Fitting a minibinder to ResA from Sulfurospirillum

A tryptophan sits just ahead of the paired cysteines of ResA, a thiol-disulfide oxidoreductase from Sulfurospirillum. It marks one end of our target site, which runs across neighboring loops to a helix near the end of the chain. The starting design is a 92-residue minibinder. All structures and binding outcomes here come from computer prediction, and none is measured.

Target: MKFWFALFIASSMLFFNGCSSDKKKTEAKSEKVQEEVKNEKIILQDVSGKEIVVTPLEKGFSFSGYENKVVLVNFFATWCPPCKAEIPHLNNLQEKYKDNFVIISVLLEENKSNEEISNFMKYNNIHYIITNGIENFKLAQRVGGVKNIPLMFLYDKEGKYSTHYVGAIPEEMIDADIKKVL

Starting design: QINWDRFLRLFFRVLPQFFVSPEAQDEEEYYRNQQQVPEEQYDQRRDRYEDYFRENFSEEGLQQFFRELERSEGRLSFEQLTRLFRRYRRRQ

The predicted pose of the binder on its target:
């Protein structure tokens, strides 16, 4: 009786009220913090130090200097074999669409200098934008986290999310999606 | 008539070979590990891929693409997959 009654009191009164109250307060605070993070601008830098201000929209992003263009965001790493296999396909897409389309490749490595990345671009004949720095990881978090690379997101000319690609994808499939949003 | 469920399941067997976890941080780890495409990602994207193939392949070209996927048993390099697209899709 004494033992069972003590467990019942601790279980019913403190856990339910405390858990419910703390849970509600934590959820409300977490929602407010997430909302502020969702609205935070992200300042990407290409290897020359040029800034690209990424402004969150309701269902996408605006990329400063590339308004009214179709944007492909490509999360990658220099050691990633499927990311490297995608490079010629991305080059072909960038050349095909020129001023109507921009590729912004977002490097997910912490220990690369801009010089190392510029050398990687030269060696691999890369003709599209690569960004470097800690802000890249903020964008990765903002799209919901990057669990697999390459991971690519396509945005239309209004910055609205169109589709995404998990893993390397032949340029022909990406090309068909670009055409739909030109 | 193409069996779209079989076609897309076989096609999605090829795709998982072409990504890696960023936590690997190493080319050799990529070759040691394989990742499965979660079934939810496959189901969520099925209609989009079906629409792509309907729009960009004739029925004959798609049947030949499907036969090549079956012959390979879903074991293609990215270069091999790319050649199938270029060989069998409608000309632009």
């Amino acid at each position: 009786m004494k033992f069972w009654f003590a467990l019942f009191i601790a279980s019913s009164m403190l856990f339910f009220n405390g858990c419910s109250s703390d849970k509600k307060k934590t959820e409300a605070k977490s929602e407010k913090v997430q909302e502020e993070v969702k609205n935070e601008k992200i300042i990407l830098q290409d290897v020359s130090g040029k800034e690209i201000v990424v402004t969150p929209l309701e269902k996408g992003f605006s990329f400063s200097g590339y308004e009214n263009k179709v944007v492909l965001v490509n999360f990658f790493a220099t050691w990633c074999p499927p990311c490297k296999a995608e490079i010629p396909h991305l080059n072909n897409l960038q050349e095909k669409y020129k001023d109507n389309f921009v590729i912004i490749s977002v490097l997910l490595e912490e220990n690369k200098s801009n010089e190392e990345i510029s050398n990687f671009m030269k060696y691999n004949n890369i003709h599209y934008i690569i960004t470097n720095g800690i802000e890249n990881f903020k964008l990765a978090q903002r799209v919901g986290g990057v669990k697999n690379i390459p991971l690519m997101f396509l945005y239309d000319k209004e910055g609205k999310y169109s589709t995404h690609y998990v893993g390397a994808i032949p340029e022909e499939m990406i090309d068909a999606d670009i055409k739909k949003v030109l | 008539q193409i069996n779209w469920d079989r076609f897309l399941r076989l096609f999605f067997r090829v795709l998982p070979q072409f990504f890696v976890s960023p936590e690997a941080q190493d080319e050799e780890e990529y070759y040691r590990n394989q990742q499965q495409v979660p079934e939810e990602q496959y189901d969520q994207r099925r209609d989009r891929y079906e629409d792509y193939f309907r729009e960009n392949f004739s029925e004959e070209g798609l049947q030949q693409f499907f036969r090549e996927l079956e012959r390979s048993e879903g074991r293609l390099s990215f270069e091999q997959l790319t050649r199938l697209f270029r060989r069998y899709r409608r000309r632009q």

At the outset, the binder's loop around V20 lies against target W79 and I149, its second helix reaches target T163 and M173, and its fourth helix covers target P170. Each step makes replacements in the incumbent, the best design so far, and is judged against it.

1. What does L81F do in the binder's fourth helix? Prediction: the design binds more tightly. Leucine rests on target P170, and phenylalanine keeps that partner. Aromatic faces pair well with proline rings, so a better fit at the same spot is a plausible explanation. L81F is carried forward.

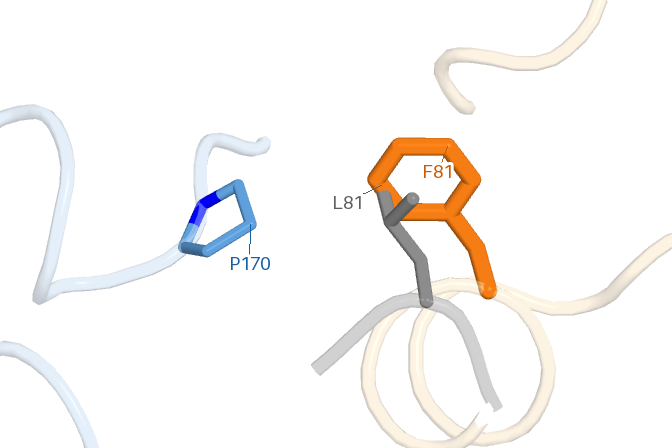
L81F beside target P170, with the old side chain gray, the new one orange and target residues blue, as in all the close-ups. Here and below, any dashes link polar atoms that lie close in one sampled model; the text goes by what most predictions agree on, which may be fewer bonds.

2. How does A24L+Y49L fare? Prediction: binding weakens. Binder position 24, in the loop, only grazes target W79 with either side chain. In the second helix, Y49 presses against target M173, which leucine hardly reaches. The binder also shifts, and its Y52 leaves target E172. Losing a ring beside the methionine may be the cost, though the replacements are not tested apart. The incumbent stays.

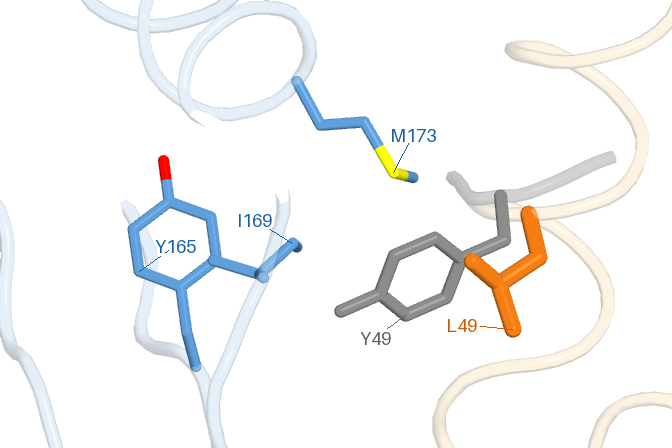
Y49L with target Y165, I169 and M173.

3. What happens with V20Q+F78L? Prediction: the design binds far more weakly. Binder V20 nestles against target W79 and I149 and forms a backbone hydrogen bond with target K147, whereas polar glutamine holds no lasting contact. In the fourth helix, leucine keeps part of the footprint of F78 but gives up target A168 and I169. The binder moves, probably because two hydrophobic anchors are disturbed together. Both replacements are discarded.

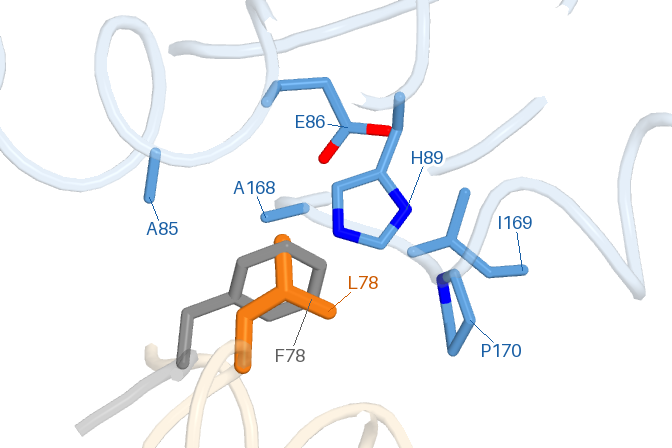
F78L among target A85, E86, H89, A168, I169 and P170.

4. And Y31F+E79R? Prediction: binding is about the same. Binder position 31, in the second helix, has no stable target contact as either residue. Binder E79, in the fourth helix, merely brushes target A85, and arginine does not engage the target. Even a charge reversal seems to matter little at this fringe, and the incumbent is kept.

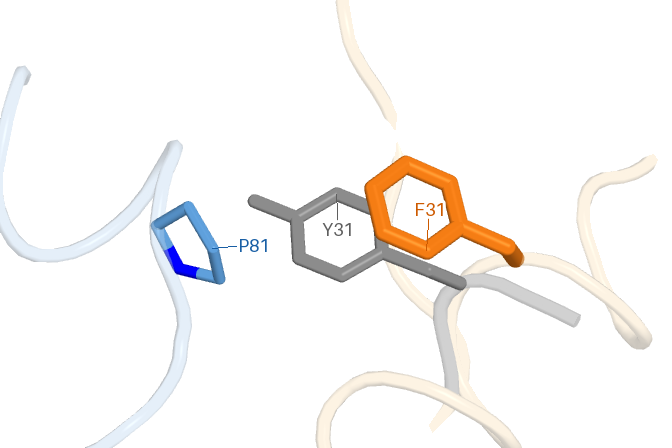
Y31F near target P81.

5. What comes of F78L+F85M, both in the fourth helix? Prediction: weaker binding. This time L78 holds target A85, A168, I169 and P170 but loses E86 and H89. Binder M85 meets the same target residues as the phenylalanine did: P170, E172 and M173. Broad, rigid rings may cover this surface better than flexible aliphatic chains, although the loss cannot be assigned to either position. Neither replacement is kept.

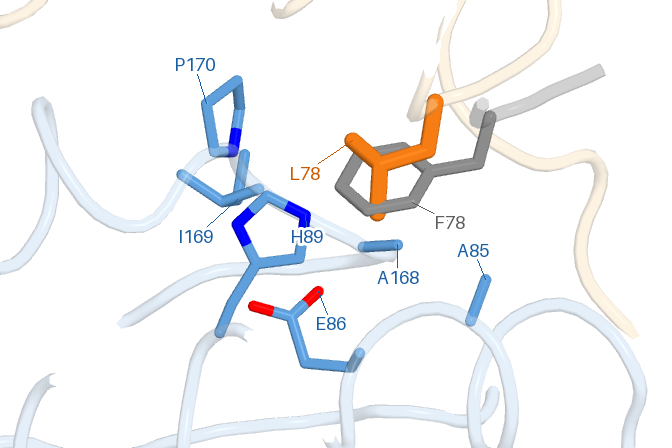
F78L beside target A85, E86, H89 and the stretch from A168 to P170.

6. How about Y49F+F53L in the second helix? Prediction: this pair binds more weakly. Both original rings lean on target M173. F49 stays there, but L53 falls out of contact. Elsewhere, binder P22 gains target I149 and binder Y30 gains target P81 and P82, yet the thinner cover over the methionine appears to count for more. The incumbent stands.

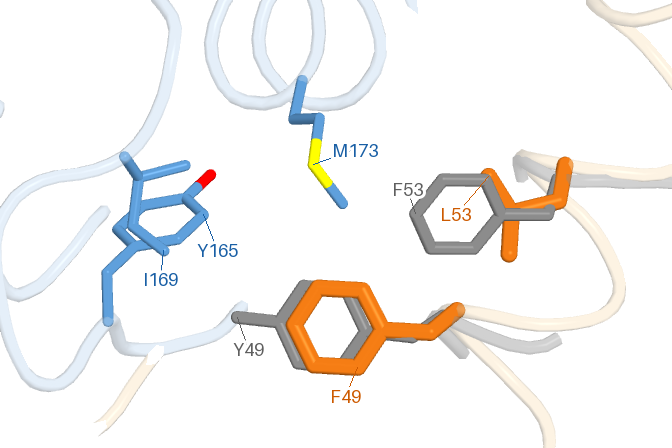
Y49F+F53L around target Y165, I169 and M173.

7. What is the effect of F19V+R45Q? Prediction: tighter binding. In the binder's loop, valine keeps the contact with target N148 and adds V166. In the second helix, R45 only skims target H164 and V166, while glutamine hydrogen bonds to target T163 and the backbone of H164. Binder Y42 also gains a hydrogen bond to the backbone of target V166. The smaller side chains may let the binder settle closer to this strand, but they share the credit. Both are carried forward.

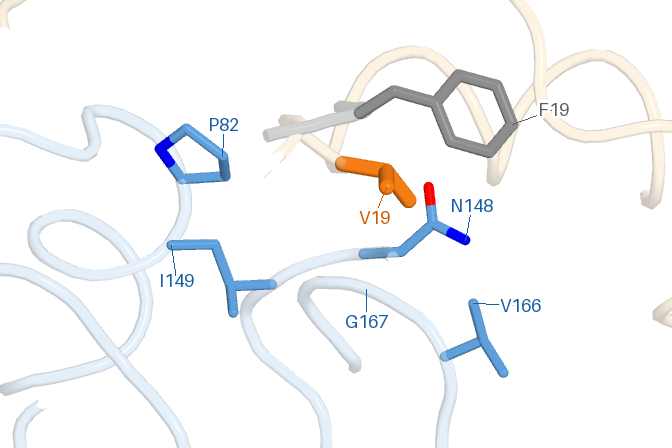
F19V with target P82, N148, I149, V166 and G167, the old binder overlaid on the new pose.

8. What does Y52F do by itself? Prediction: the design binds more weakly. This second-helix ring stays on target M173 and A176 and even adds E172. However, binder Q45 loses its hydrogen bond to target T163, and binder F85 slips off target P170. The tyrosine hydroxyl has no evident target partner, so the cost may be indirect and depend on the surrounding design. Y52 is retained.

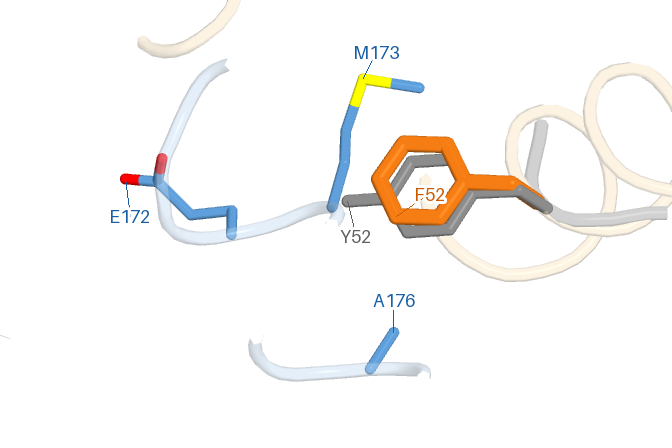
Y52F against target E172, M173 and A176.

9. Where does Y30K+R86D lead? Prediction: to much weaker binding. Binder Y30, in the second helix, lies on target W79 and P81, and lysine keeps only W79. Binder R86, in the fourth helix, forms salt bridges with target E171 and E172. Aspartate removes them and puts a negative charge next to E172. Trading attraction for repulsion is the likeliest cause, though it is not isolated here. The pair is dropped.

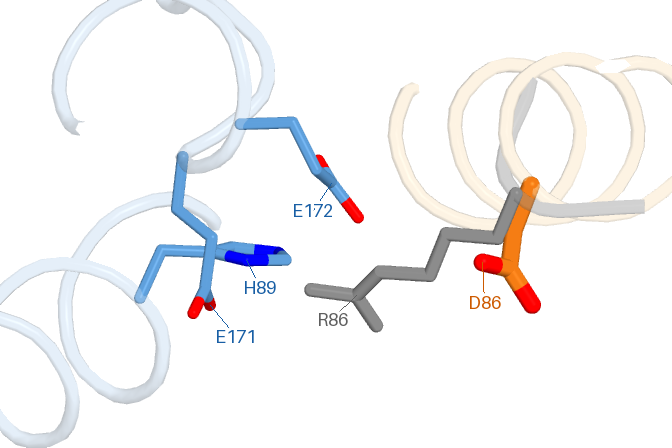
R86D facing target H89, E171 and E172.

10. What about P22L+Q25E in the binder's loop? Prediction: binding tightens. P22 touches target K147, N148 and I149. Leucine gives up N148 but reaches W79, L108 and V146, and adds a backbone hydrogen bond with K147. Unlike proline, it has a backbone NH to offer, and its branched side chain suits these nonpolar neighbors. Binder position 25 goes from grazing target W79 to no lasting contact, so leucine probably contributes more. Both replacements enter the incumbent.

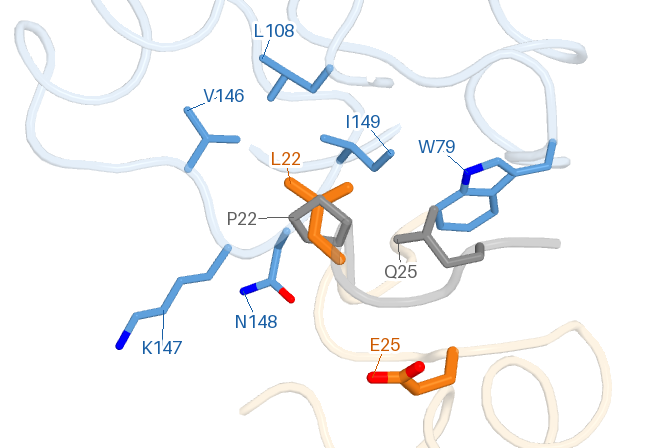
P22L+Q25E with target W79, L108, V146, K147, N148 and I149.

11. How does P38A+Q63R turn out? Prediction: the design binds more tightly. Neither position, in the second and third helices respectively, has a stable target contact before or after. Elsewhere, binder N33 gains a hydrogen bond to target N148, while binder V20 loses side-chain packing on target I149. Alanine suits a helix better than proline, but the contacts do not really explain the gain. Both are carried forward.

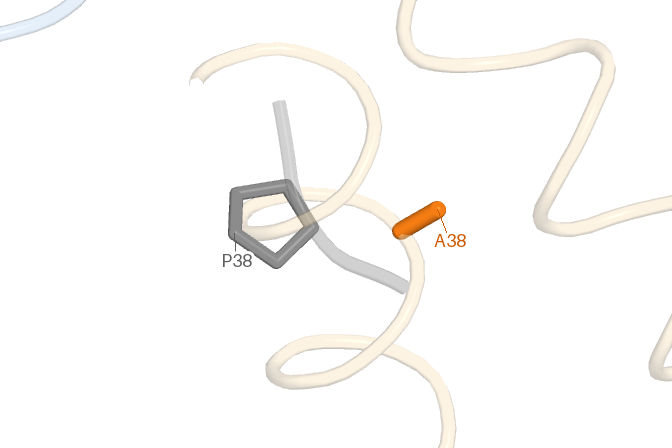
P38A, with the old binder overlaid on the new pose and no target residue near enough to draw.

12. What does T82I+R89Y bring? Prediction: little change in binding. In the fourth helix, I82 keeps threonine's contact with target H89 and adds P170, just as binder F78 loses P170. In the tail beyond, tyrosine rests on target E172 as arginine did. The packing seems to be redistributed with no net benefit, so the incumbent remains.

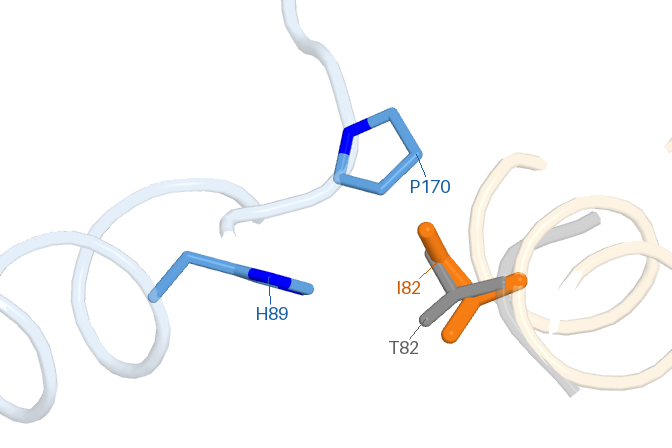
T82I next to target H89 and P170.

13. And Y49W+F78S? Prediction: this design binds more weakly. Binder W49 still lies on target M173, but binder F53 no longer does. Small, polar S78 only brushes target A85 and A168, leaving H89, I169 and P170 without the ring that spanned them. That lost packing is a likely cause, though crowding by tryptophan may contribute. Both are rejected.

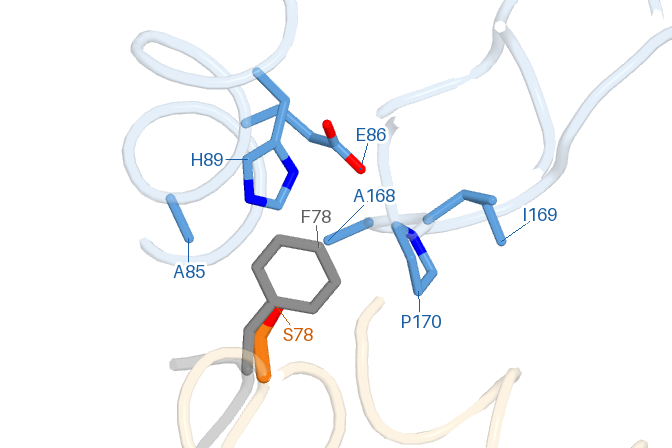
F78S with target A85, E86, H89, A168, I169 and P170.

14. What happens when Y30K+Y52F are combined? Prediction: binding is essentially unchanged. Binder Y30 has no stable target contact in this incumbent, and neither does lysine. F52 keeps target M173 and A176. Binder F53 loses M173, while binder E55 gains a salt bridge with target K180, perhaps in compensation. The penalty in step 8 may therefore depend on context, and suspicion in step 9 falls further on R86D. The incumbent is kept.

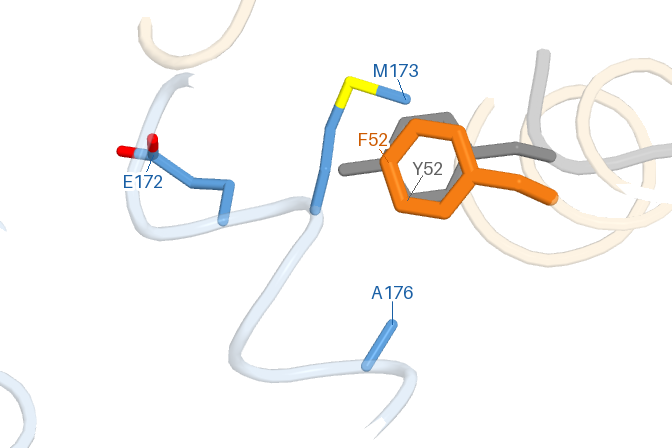
Y52F beside target E172, M173 and A176.

15. How does Q45L+R48Y fare in the second helix? Prediction: weaker binding. Binder position 45 only skims target H164 as either residue. R48 hydrogen bonds to target T163 and forms a salt bridge with D177. Tyrosine hydrogen bonds to D177 but loses both the charge pairing and T163. Other contacts come and go, including the loss of binder F53 from target M173, but arginine looks the better match for this polar edge. Neither replacement is kept.

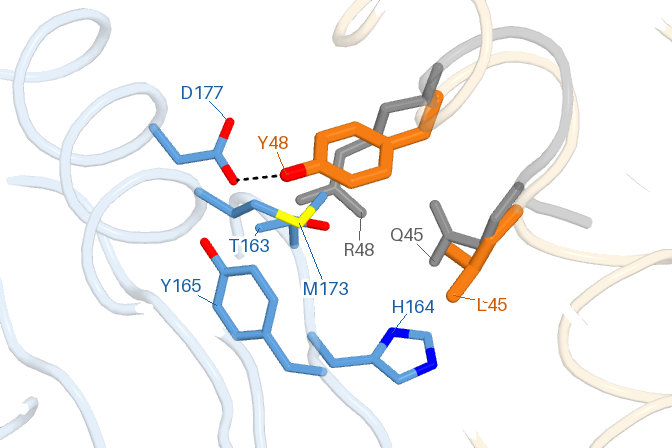
Q45L+R48Y near target T163, H164, Y165, M173 and D177.

The best design is the incumbent from step 11, carrying F19V+P22L+Q25E+P38A+R45Q+Q63R+L81F. It is predicted to bind far more tightly than the starting design, and its interface is modelled with confidence.

Final design: QINWDRFLRLFFRVLPQFVVSLEAEDEEEYYRNQQQVAEEQYDQQRDRYEDYFRENFSEEGLRQFFRELERSEGRLSFEQFTRLFRRYRRRQ

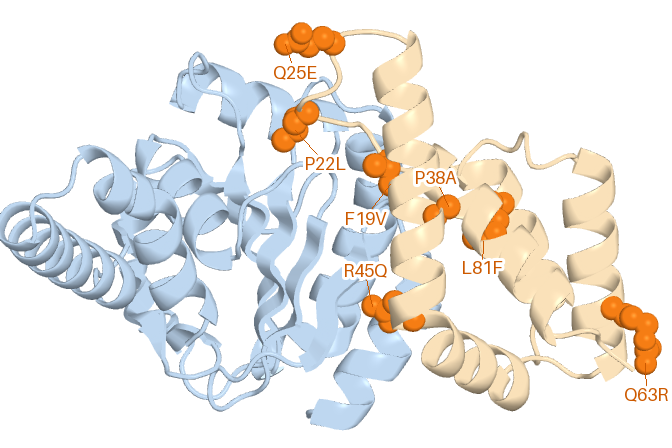
The final complex, with the target pale blue, the binder pale orange and side chains that differ from the start shown as orange spheres.

So what does ResA want from a binder? The predictions favor aromatic cover over its nonpolar surface: binder F78, F81 and F85 around target P170, and binder F11, Y49, Y52 and F53 around target M173. Near target W79 and I149, they favor a loop with aliphatic V19, V20 and L22, held by backbone hydrogen bonds from binder F18, V20 and L22 to target A168, I149 and K147, respectively. At the acidic edges they favor arginine, with binder R48 facing target D177 and binder R86 facing target E171 and E172.

Most of these preferences are inferred from contacts and paired replacements. With that caution, the predictions argue against shrinking the rings at binder positions 49, 53 and 78, making position 20 polar, removing the positive charge at 48, or placing an acid at 86.